The site on this Rothia NAD(P)H-binding protein poses a mixed chemical problem. Aromatic and aliphatic side chains on helices and a strand offer nonpolar surface, but they lie among charged residues and backbone groups that need partners once water is displaced. The binder is a 119-residue nanobody, numbered sequentially rather than by an antibody scheme. All structures and effects on binding here come from computation, not experiment.

Target sequence: MNIVVVGASGYAGRHIVEQAHRRGHRVRAVVRDKARAESAGAWGAPSLTNMVDEWAVGDVTDRSWAAGVCEGADAVISALGVTRQKADPWDIDYRANLNFLESARAHNVTRFCYVNAHTC

Starting nanobody: QVKLQESGGGLVQPGGSLRLSCASSVPISSLLMMGWYRQAPGKQRELVAGIMISGNTAYADSVKGRFTISRDDAKNTVFLQMNSLTTEDTAVYYCNAVRILRGRPQDYWGQGTQVTVSS

Modelled complex:
């Protein structure tokens, strides 16, 4: 499957990308900073180097950029959450998830899963 | 089949306050996100405030510092506290919820509640 992973450079997102890659899926990783994603993450989270088939690098709150991100995807997995409330804009989760819900609908993606450390 | 019922709208003077409520027919802990949108005559519907299942919130720039969204899981209700109201806040306010059901996002909307800010 072609899987879009939103929040791919976070703790949960890195493990989701690794598992999707190991299962033979094609991964489109959505990140703000590719170089940071290709470095090792906190708490033993893997570097995404050689695990990603396609990069979507940009601002997840930019609605016009996000609109095209889900093109050709079979599923979206959002691990986008605030890693620290004081480190990110307080409204990034809500607006970004709306953007990717819209992108998924616009491209007829029928599977959307949200992953949150508090609910998954 | 999520039903949303808004209440708390009405007429208020500039500088006044209102508290909107949105009661959900299902546990709000099962909803990905809930939010308040508003639509003034001749304008597009806009997001006012939202709250994620994670507890993270979002606000429109025009309401930051004046409006507060909150949730009470025991009452299955989301609130919008609106302070320091101006005539520019006059609109119909709609409650929205997004539920993921078997991987499919479903949107639900309330019928709306009128807020009028006038001298």
């Amino acid at each position: 499957m072609n899987i879009v992973v939103v929040g791919a450079s976070g703790y949960a997102g890195r493990h989701i990308v690794e598992q999707a890659h190991r299962r033979g899926h094609r991964v489109r990783a959505v990140v703000r900073d590719k170089a940071r994603a290709e470095s090792a993450g906190a708490w033993g989270a893997p570097s995404l180097t050689n695990m990603v088939d396609e990069w979507a690098v940009g601002d997840v709150t930019d609605r016009s950029w996000a609109a095209g991100v889900c093109e050709g995807a079979d599923a979206v997995i959002s691990a986008l959450g605030v890693t620290r409330q004081k480190a990110d804009p307080w409204d990034i989760d809500y607006r970004a998830n709306l953007n990717f819900l819209e992108s998924a609908r616009a491209h007829n993606v029928t599977r959307f899963c949200y992953v949150n450390a508090h609910t998954c | 089949q999520v039903k949303l019922q808004e209440s708390g709208g009405g007429l208020v003077q500039p500088g006044g306050s209102l508290r909107l409520s949105c009661a959900s027919s299902v546990p709000i802990s099962s909803l990905l996100m809930m939010g308040w949108y508003r639509q003034a005559p001749g304008k597009q519907r806009e997001l006012v405030a939202g709250i994620m299942i994670s507890g993270n919130t979002a606000y429109a720039d025009s309401v930051k510092g004046r409006f507060t969204i909150s949730r009470d899981d025991a009452k299955n209700t989301v609130f919008l506290q609106m302070n320091s109201l101006t005539t520019e806040d006059t609109a119909v306010y709609y409650c929205n919820a997004v539920r993921i059901l078997r991987g499919r996002p479903q949107d639900y909307w309330g019928q709306g509640t009128q807020v009028t800010v006038s001298s």

Initially, the binder's CDR1 and CDR2 lie against target Y94 and Y114, while CDR3 covers target L101 and F112 and forms a salt bridge from its D107 to target R105. Mutations always refer to the binder.

## M33L+N56S

M33 in CDR1 rests on target Y94, N97 and L98, and N56 in CDR2 hydrogen-bonds to target D93. The M33L+N56S change is predicted to help binding, and the mutant becomes the current lead. L33 trades target N97 for L101, while S56 only grazes W90 and D93. Leucine may suit this nonpolar helix face, though the two effects cannot be separated.

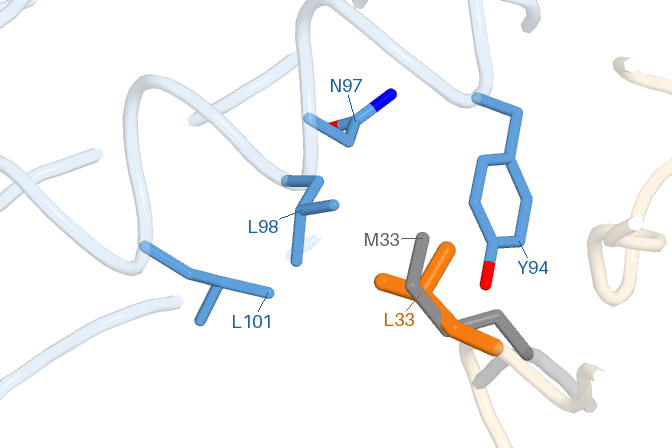
M33L beside target Y94, N97, L98 and L101, with the old side chain gray, the new one orange and the target blue. Throughout, dashed lines are the polar contacts of just the one model drawn; the description keeps to bonds found in a majority of the models.

## L32A+T57I

L32 in CDR1 leans on target Y114, and T57 in CDR2 shares a backbone hydrogen bond with target D91. After L32A+T57I, the binder shows a large predicted loss in affinity relative to the current lead. No reliable pose emerges. Alanine may leave the tyrosine uncovered, but either mutation could be responsible.

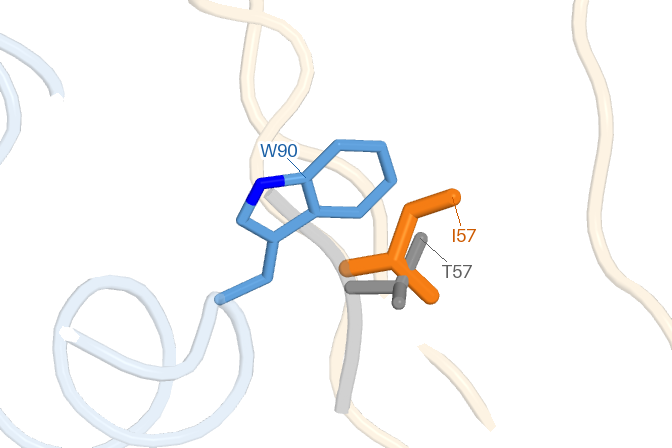
T57I near target W90.

## M52Y+Y59D

In CDR2, M52 nestles among target D93, Y94, N97 and Y114, and the backbone of Y59 bonds to target R95. When M52Y+Y59D is introduced, modelled binding is greatly weakened. The complex cannot be placed with confidence. A rigid ring might crowd the methionine's space, or the added carboxylate might be repelled by target D91.

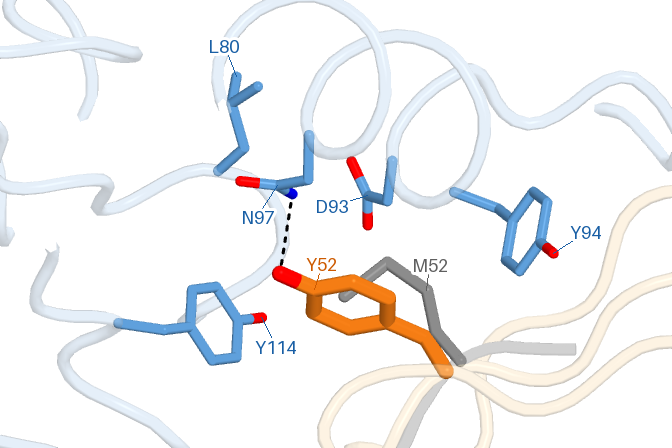
M52Y among target L80, D93, Y94, N97 and Y114.

## L32F

The target contact of L32 is Y114. L32F within CDR1 is predicted to favor binding and is carried forward. F32 reaches target N97 and F112 as well as Y114, so the broader ring probably bridges helix and strand better. Elsewhere, binder V98 replaces L33 against target L101, binder R104 bonds to target T110, and binder I100 loses a contact with target T119.

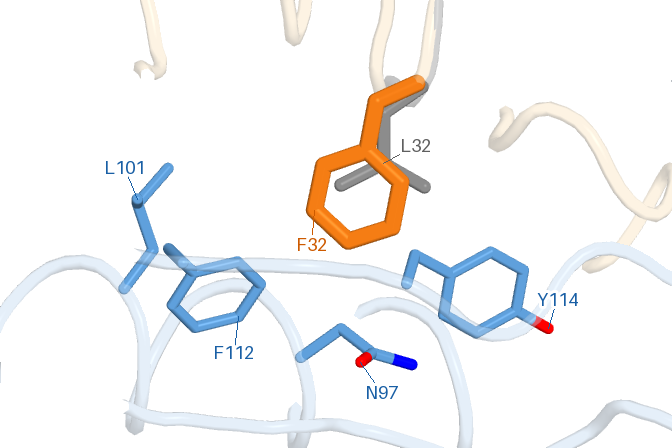
L32F with target N97, L101, F112 and Y114.

## M52F+G103K

M52 touches target D93, Y94 and Y114, while G103 in CDR3 pairs backbone to backbone with target F112. Under the M52F+G103K mutant, interaction is expected to be strongly disfavored. No dependable structure results. The ring may fit poorly, or lysine may disturb the strand pairing.

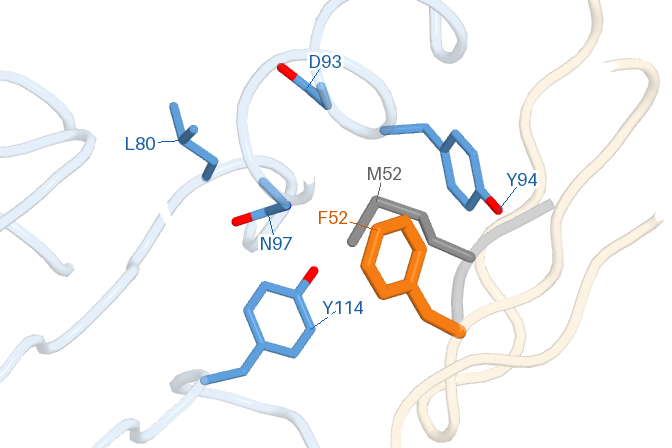
M52F among target L80, D93, Y94, N97 and Y114.

## I100V

I100 in CDR3 sits against target F112. The I100V change hurts predicted binding. Valine, one carbon shorter, hardly reaches the ring, which suggests that nonpolar contact with F112 matters.

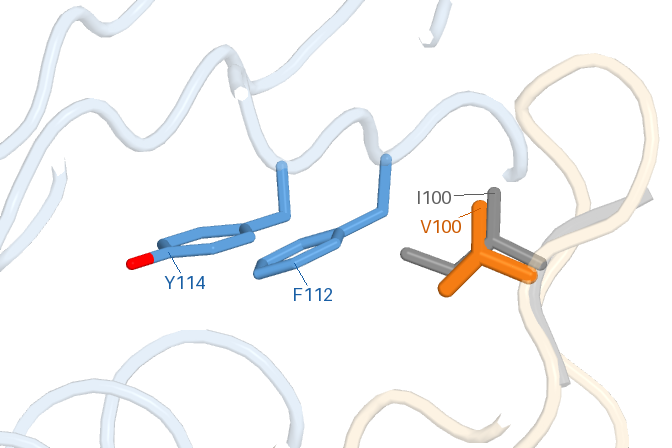
I100V near target F112 and Y114.

## T57I

In the current lead, T57 only brushes target D91 and Y94. After T57I, computed affinity is about level, and the mutation is not kept. I57 still just skims D91. This tolerance points to L32A as the likelier cause of the earlier loss, although the background has changed.

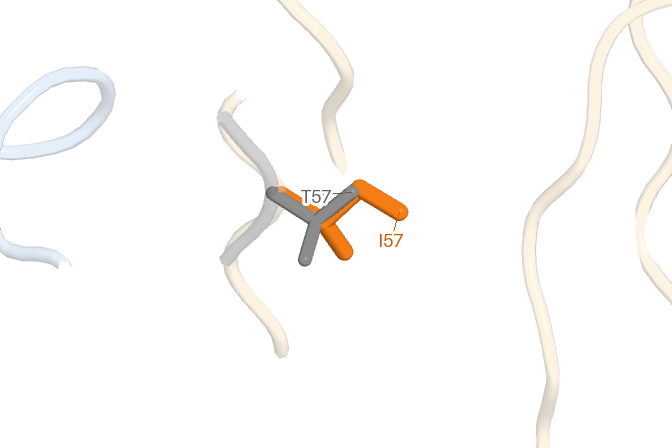
T57I, with no target residue close enough to be drawn.

## S54N+P105Y

S54 in CDR2 lies at the fringe of target G81 and Y114, and P105 in CDR3 contacts target L101 and F112. When S54N+P105Y is introduced, predicted binding improves, making this the current lead. N54 hydrogen-bonds to target D93 and the G81 backbone. Y105 keeps proline's contacts, adds target R105 and T110, and bonds to the backbone of target R105 and V109. Binder L47 leaves target Y94. Both longer side chains plausibly contribute by reaching new polar partners.

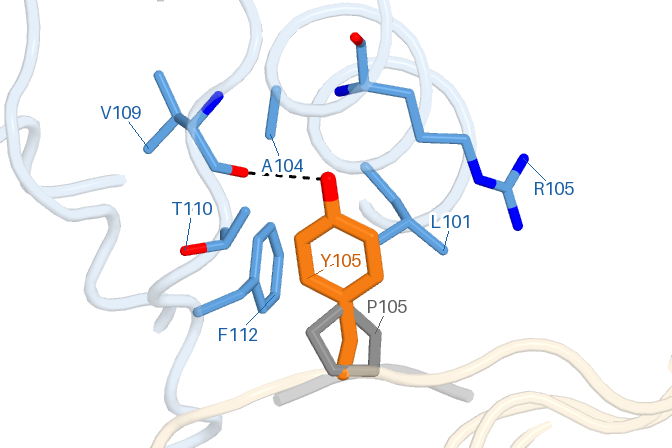
P105Y with target L101, A104, R105, V109, T110 and F112.

## I100E

I100 now lies against target F112 and T119. I100E within CDR3 disfavors binding in the model. Glutamate loses F112 and scarcely meets T119, and hydrogen bonds from binder R104 to target T110 and from binder Y105 to target R105 disappear. A carboxylate probably makes a poor cover for the aromatic ring.

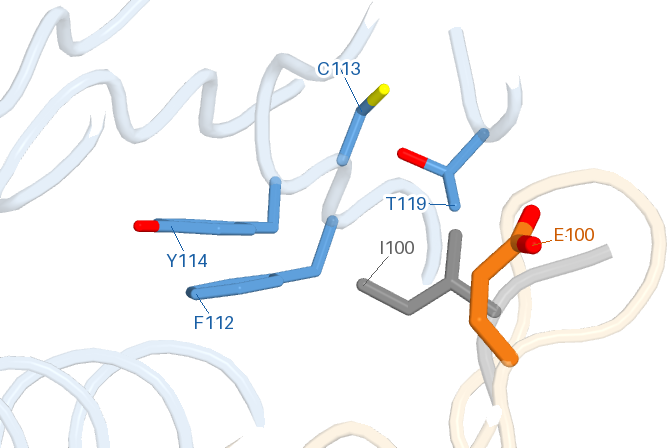
I100E near target F112, C113, Y114 and T119.

## M52F

M52 spans target D93, Y94, N97 and Y114. Under M52F alone, the predicted interaction is sharply disfavored. The pose shifts, with F52 exchanging target D93 and Y114 for L98. New contacts form elsewhere, but binder F32 loses target N97 and F112, and binder L33 loses Y94. Flexible methionine apparently fits where a ring cannot, which could also explain both earlier aromatic mutants here.

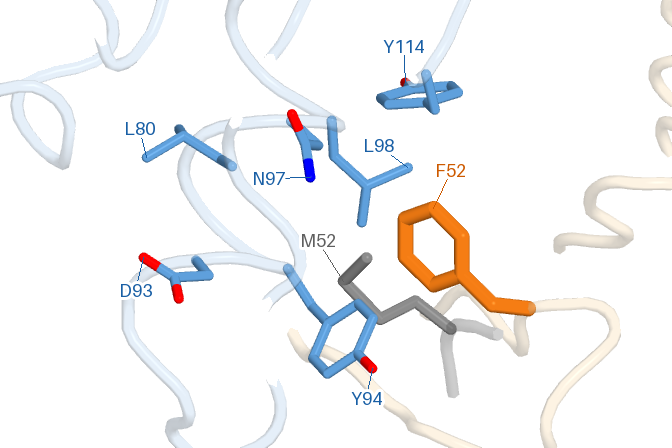
M52F among target L80, D93, Y94, N97, L98 and Y114.

## S56M+Y105S

S56 now touches target W90 and bonds to the backbone of W90 and Y94, while binder Y105 covers target L101, R105, T110 and F112. The S56M+Y105S change is expected to hurt binding badly. M56 contacts target R84 and W90 without those bonds, S105 has only a hydrogen bond to target R105, and binder N54 releases target D93. Losses in both loops likely outweigh a few new contacts elsewhere.

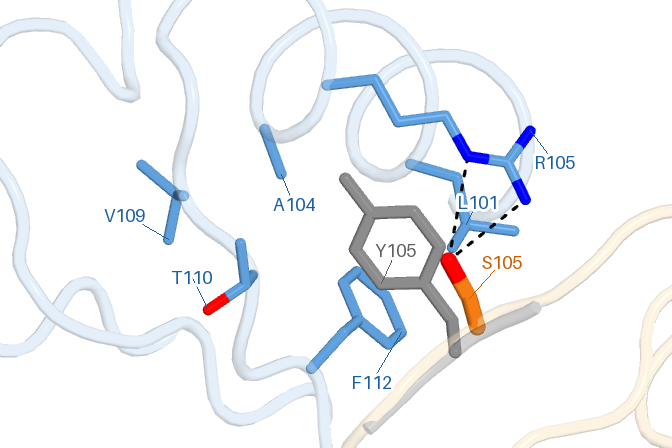
Y105S with target L101, A104, R105, V109, T110 and F112.

## G50F+Y105S

G50 in CDR2 is marginally in contact with target Y94, and Y105 holds its broad patch around target L101 and F112. After G50F+Y105S, predicted affinity falls far below that of the current lead. The model settles on no trustworthy pose. Removing the tyrosine is a shared suspect with the previous mutant, but a ring may also have no room at position 50.

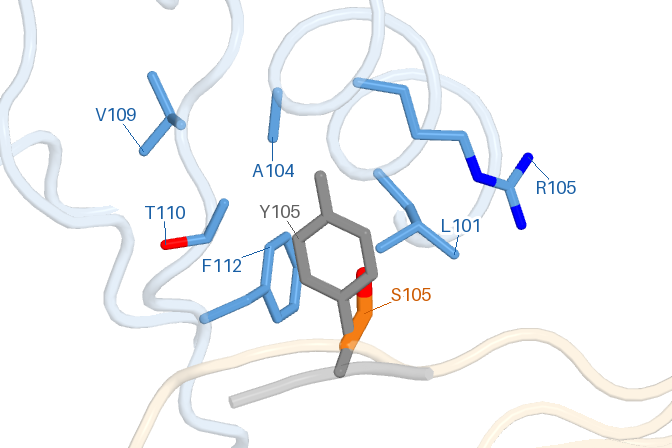
Y105S, overlaid on the earlier design's pose, with target L101, R105, T110 and F112.

## I100V in a new background

I100 contacts target F112 and T119. When I100V is introduced into the current lead, modelled binding is essentially unchanged, and isoleucine stays. This time valine holds target F112 and also meets C113. Shortening seems tolerable when the loop still brings the side chain to the ring.

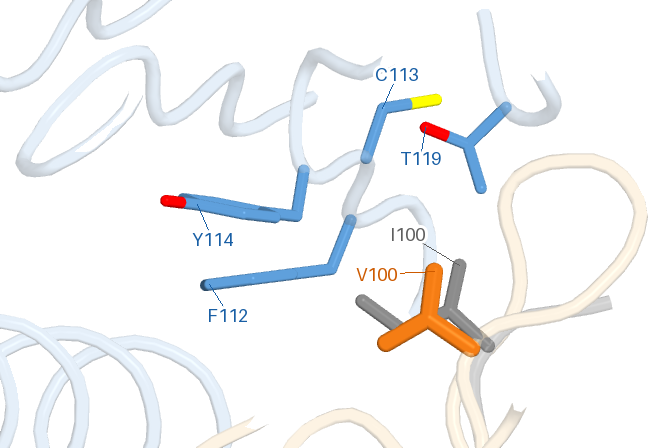
I100V near target F112, C113, Y114 and T119.

## F32W+G103L

F32 rests on target N97, F112 and Y114, and G103 makes backbone bonds with target F112 and T119. F32W+G103L has a roughly neutral influence on predicted binding and is not adopted. W32 adds target L101, and L103 keeps the F112 bond and touches C113. The bond to T119 goes, as does that from binder Y105 to target R105, so gains and losses may cancel.

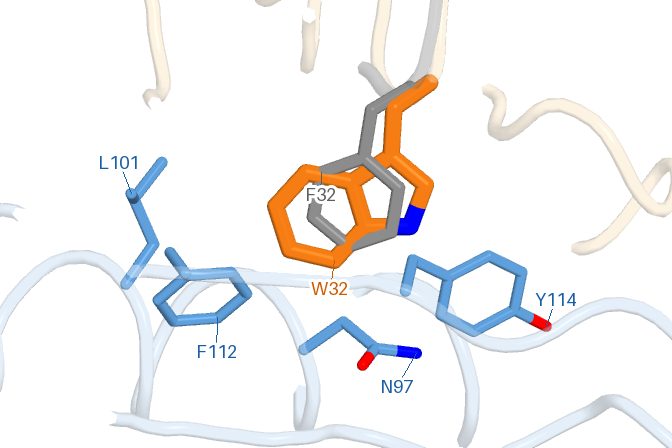
F32W with target N97, L101, F112 and Y114.

## S56I+I100L

S56 bonds to the target backbone at W90 and Y94, and I100 meets target F112 and T119. Under S56I+I100L, the computed interaction is disfavored. L100 keeps its contacts and adds target Y114, but I56 lies against target D93 with no hydrogen bonds, and binder N54 loses its bond to that aspartate. Hydrocarbon in this polar corner is the likelier cost.

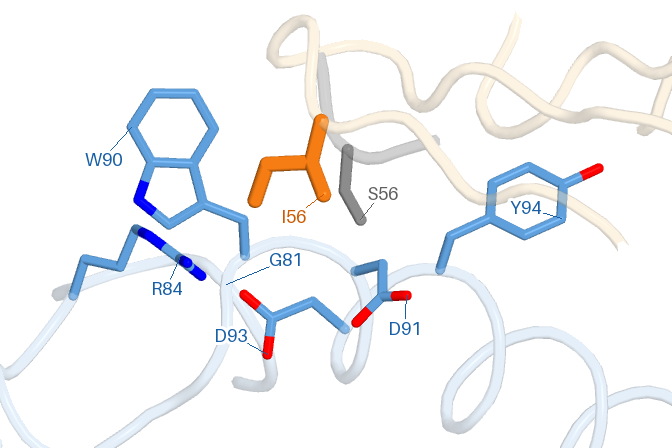
S56I near target W90, D91, D93 and Y94.

## I51T+G55A

In CDR2, I51 barely reaches target Y94, and G55 grazes target W90. The I51T+G55A change is about neutral for predicted binding and is left behind. T51 remains marginal and A55 finds no lasting contact, consistent with both being peripheral.

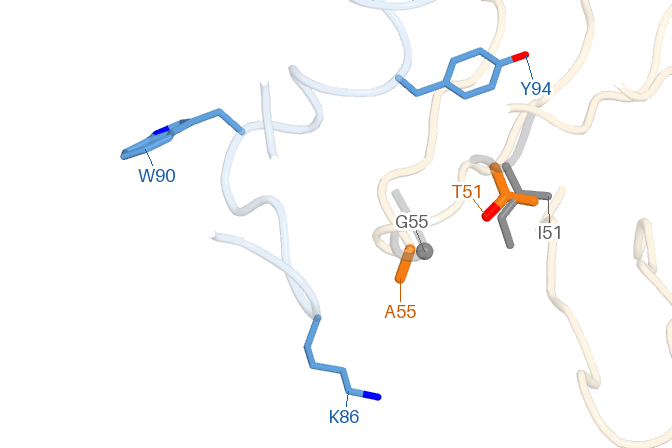
I51T and G55A near target K86, W90 and Y94.

## S56Q+I100L

Again S56 starts bonded to the backbone of target W90 and Y94, with I100 on target F112 and T119. After S56Q+I100L, the binder shows a loss in expected affinity. Q56 touches target D91 and D93 and bonds to the D93 and Y94 backbone, but leaves W90. L100 again adds target Y114. The contacts do not clearly explain the loss, and leucine may share responsibility.

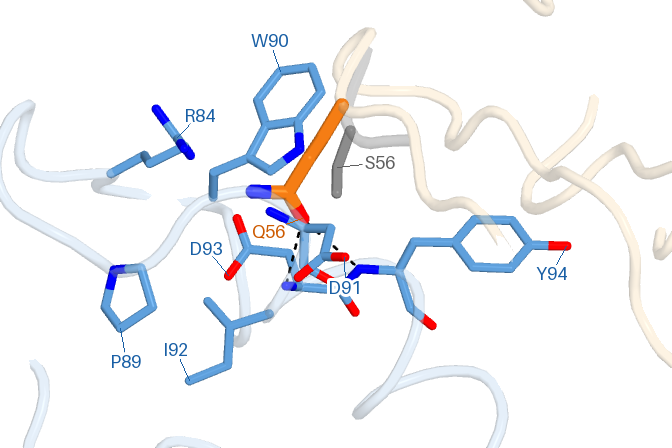
S56Q near target W90, D91, D93 and Y94.

## G55P+S56K

G55 skims target W90, beside the backbone bonds that S56 makes to target W90 and Y94. When G55P+S56K is introduced, predicted binding is weakened. P55 has no stable contact. K56 forms salt bridges with target D91 and D93, but serine's bonds vanish, along with that from binder N54 to D93. Exposed charge pairs may not repay these losses, and proline may strain the turn.

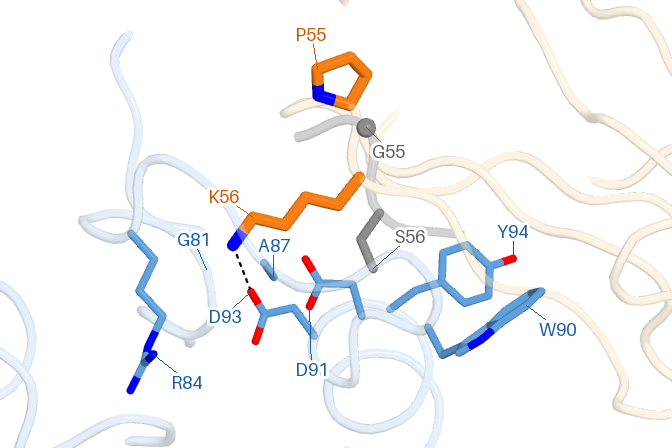
G55P and S56K near target W90, D91, D93 and Y94.

## What the target wants

The best design carries L32F+M33L+S54N+N56S+P105Y. It has a confidently modelled interface and is predicted to bind far better than the starting nanobody.

Final sequence: QVKLQESGGGLVQPGGSLRLSCASSVPISSLFLMGWYRQAPGKQRELVAGIMINGSTAYADSVKGRFTISRDDAKNTVFLQMNSLTTEDTAVYYCNAVRILRGRYQDYWGQGTQVTVSS

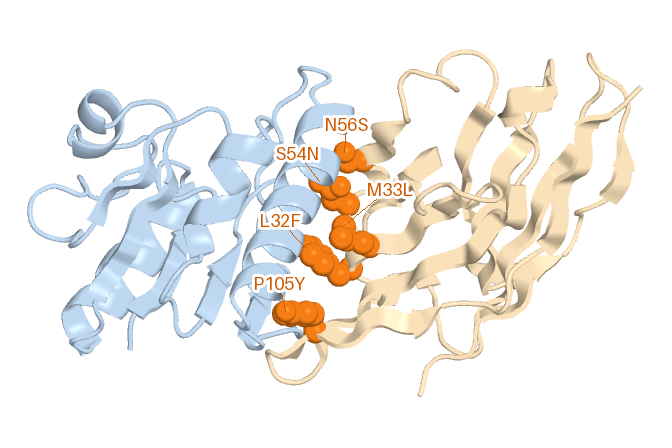
The final complex, with the target pale blue, the binder pale orange and the side chains that differ from the start as orange spheres.

The predictions favor a nonpolar center: an aromatic at binder position 32 across target N97, F112 and Y114, leucine at 33 on target Y94 and L98, and flexible methionine at 52. Position 100 needs an aliphatic side chain that reaches target F112.

At the edges, they favor hydrogen bonds to the target backbone, from asparagine at binder 54, small serine at 56 and tyrosine at 105, whose ring also covers target L101 and F112. These three preferences rest on paired mutations. The backbone pairing of binder G103 with target F112 and the salt bridge from binder D107 to target R105 persist from the start.

The predictions argue against a ring at binder 52 and an acid at 100 and, less directly, against shrinking 32 or 105 or enlarging 56.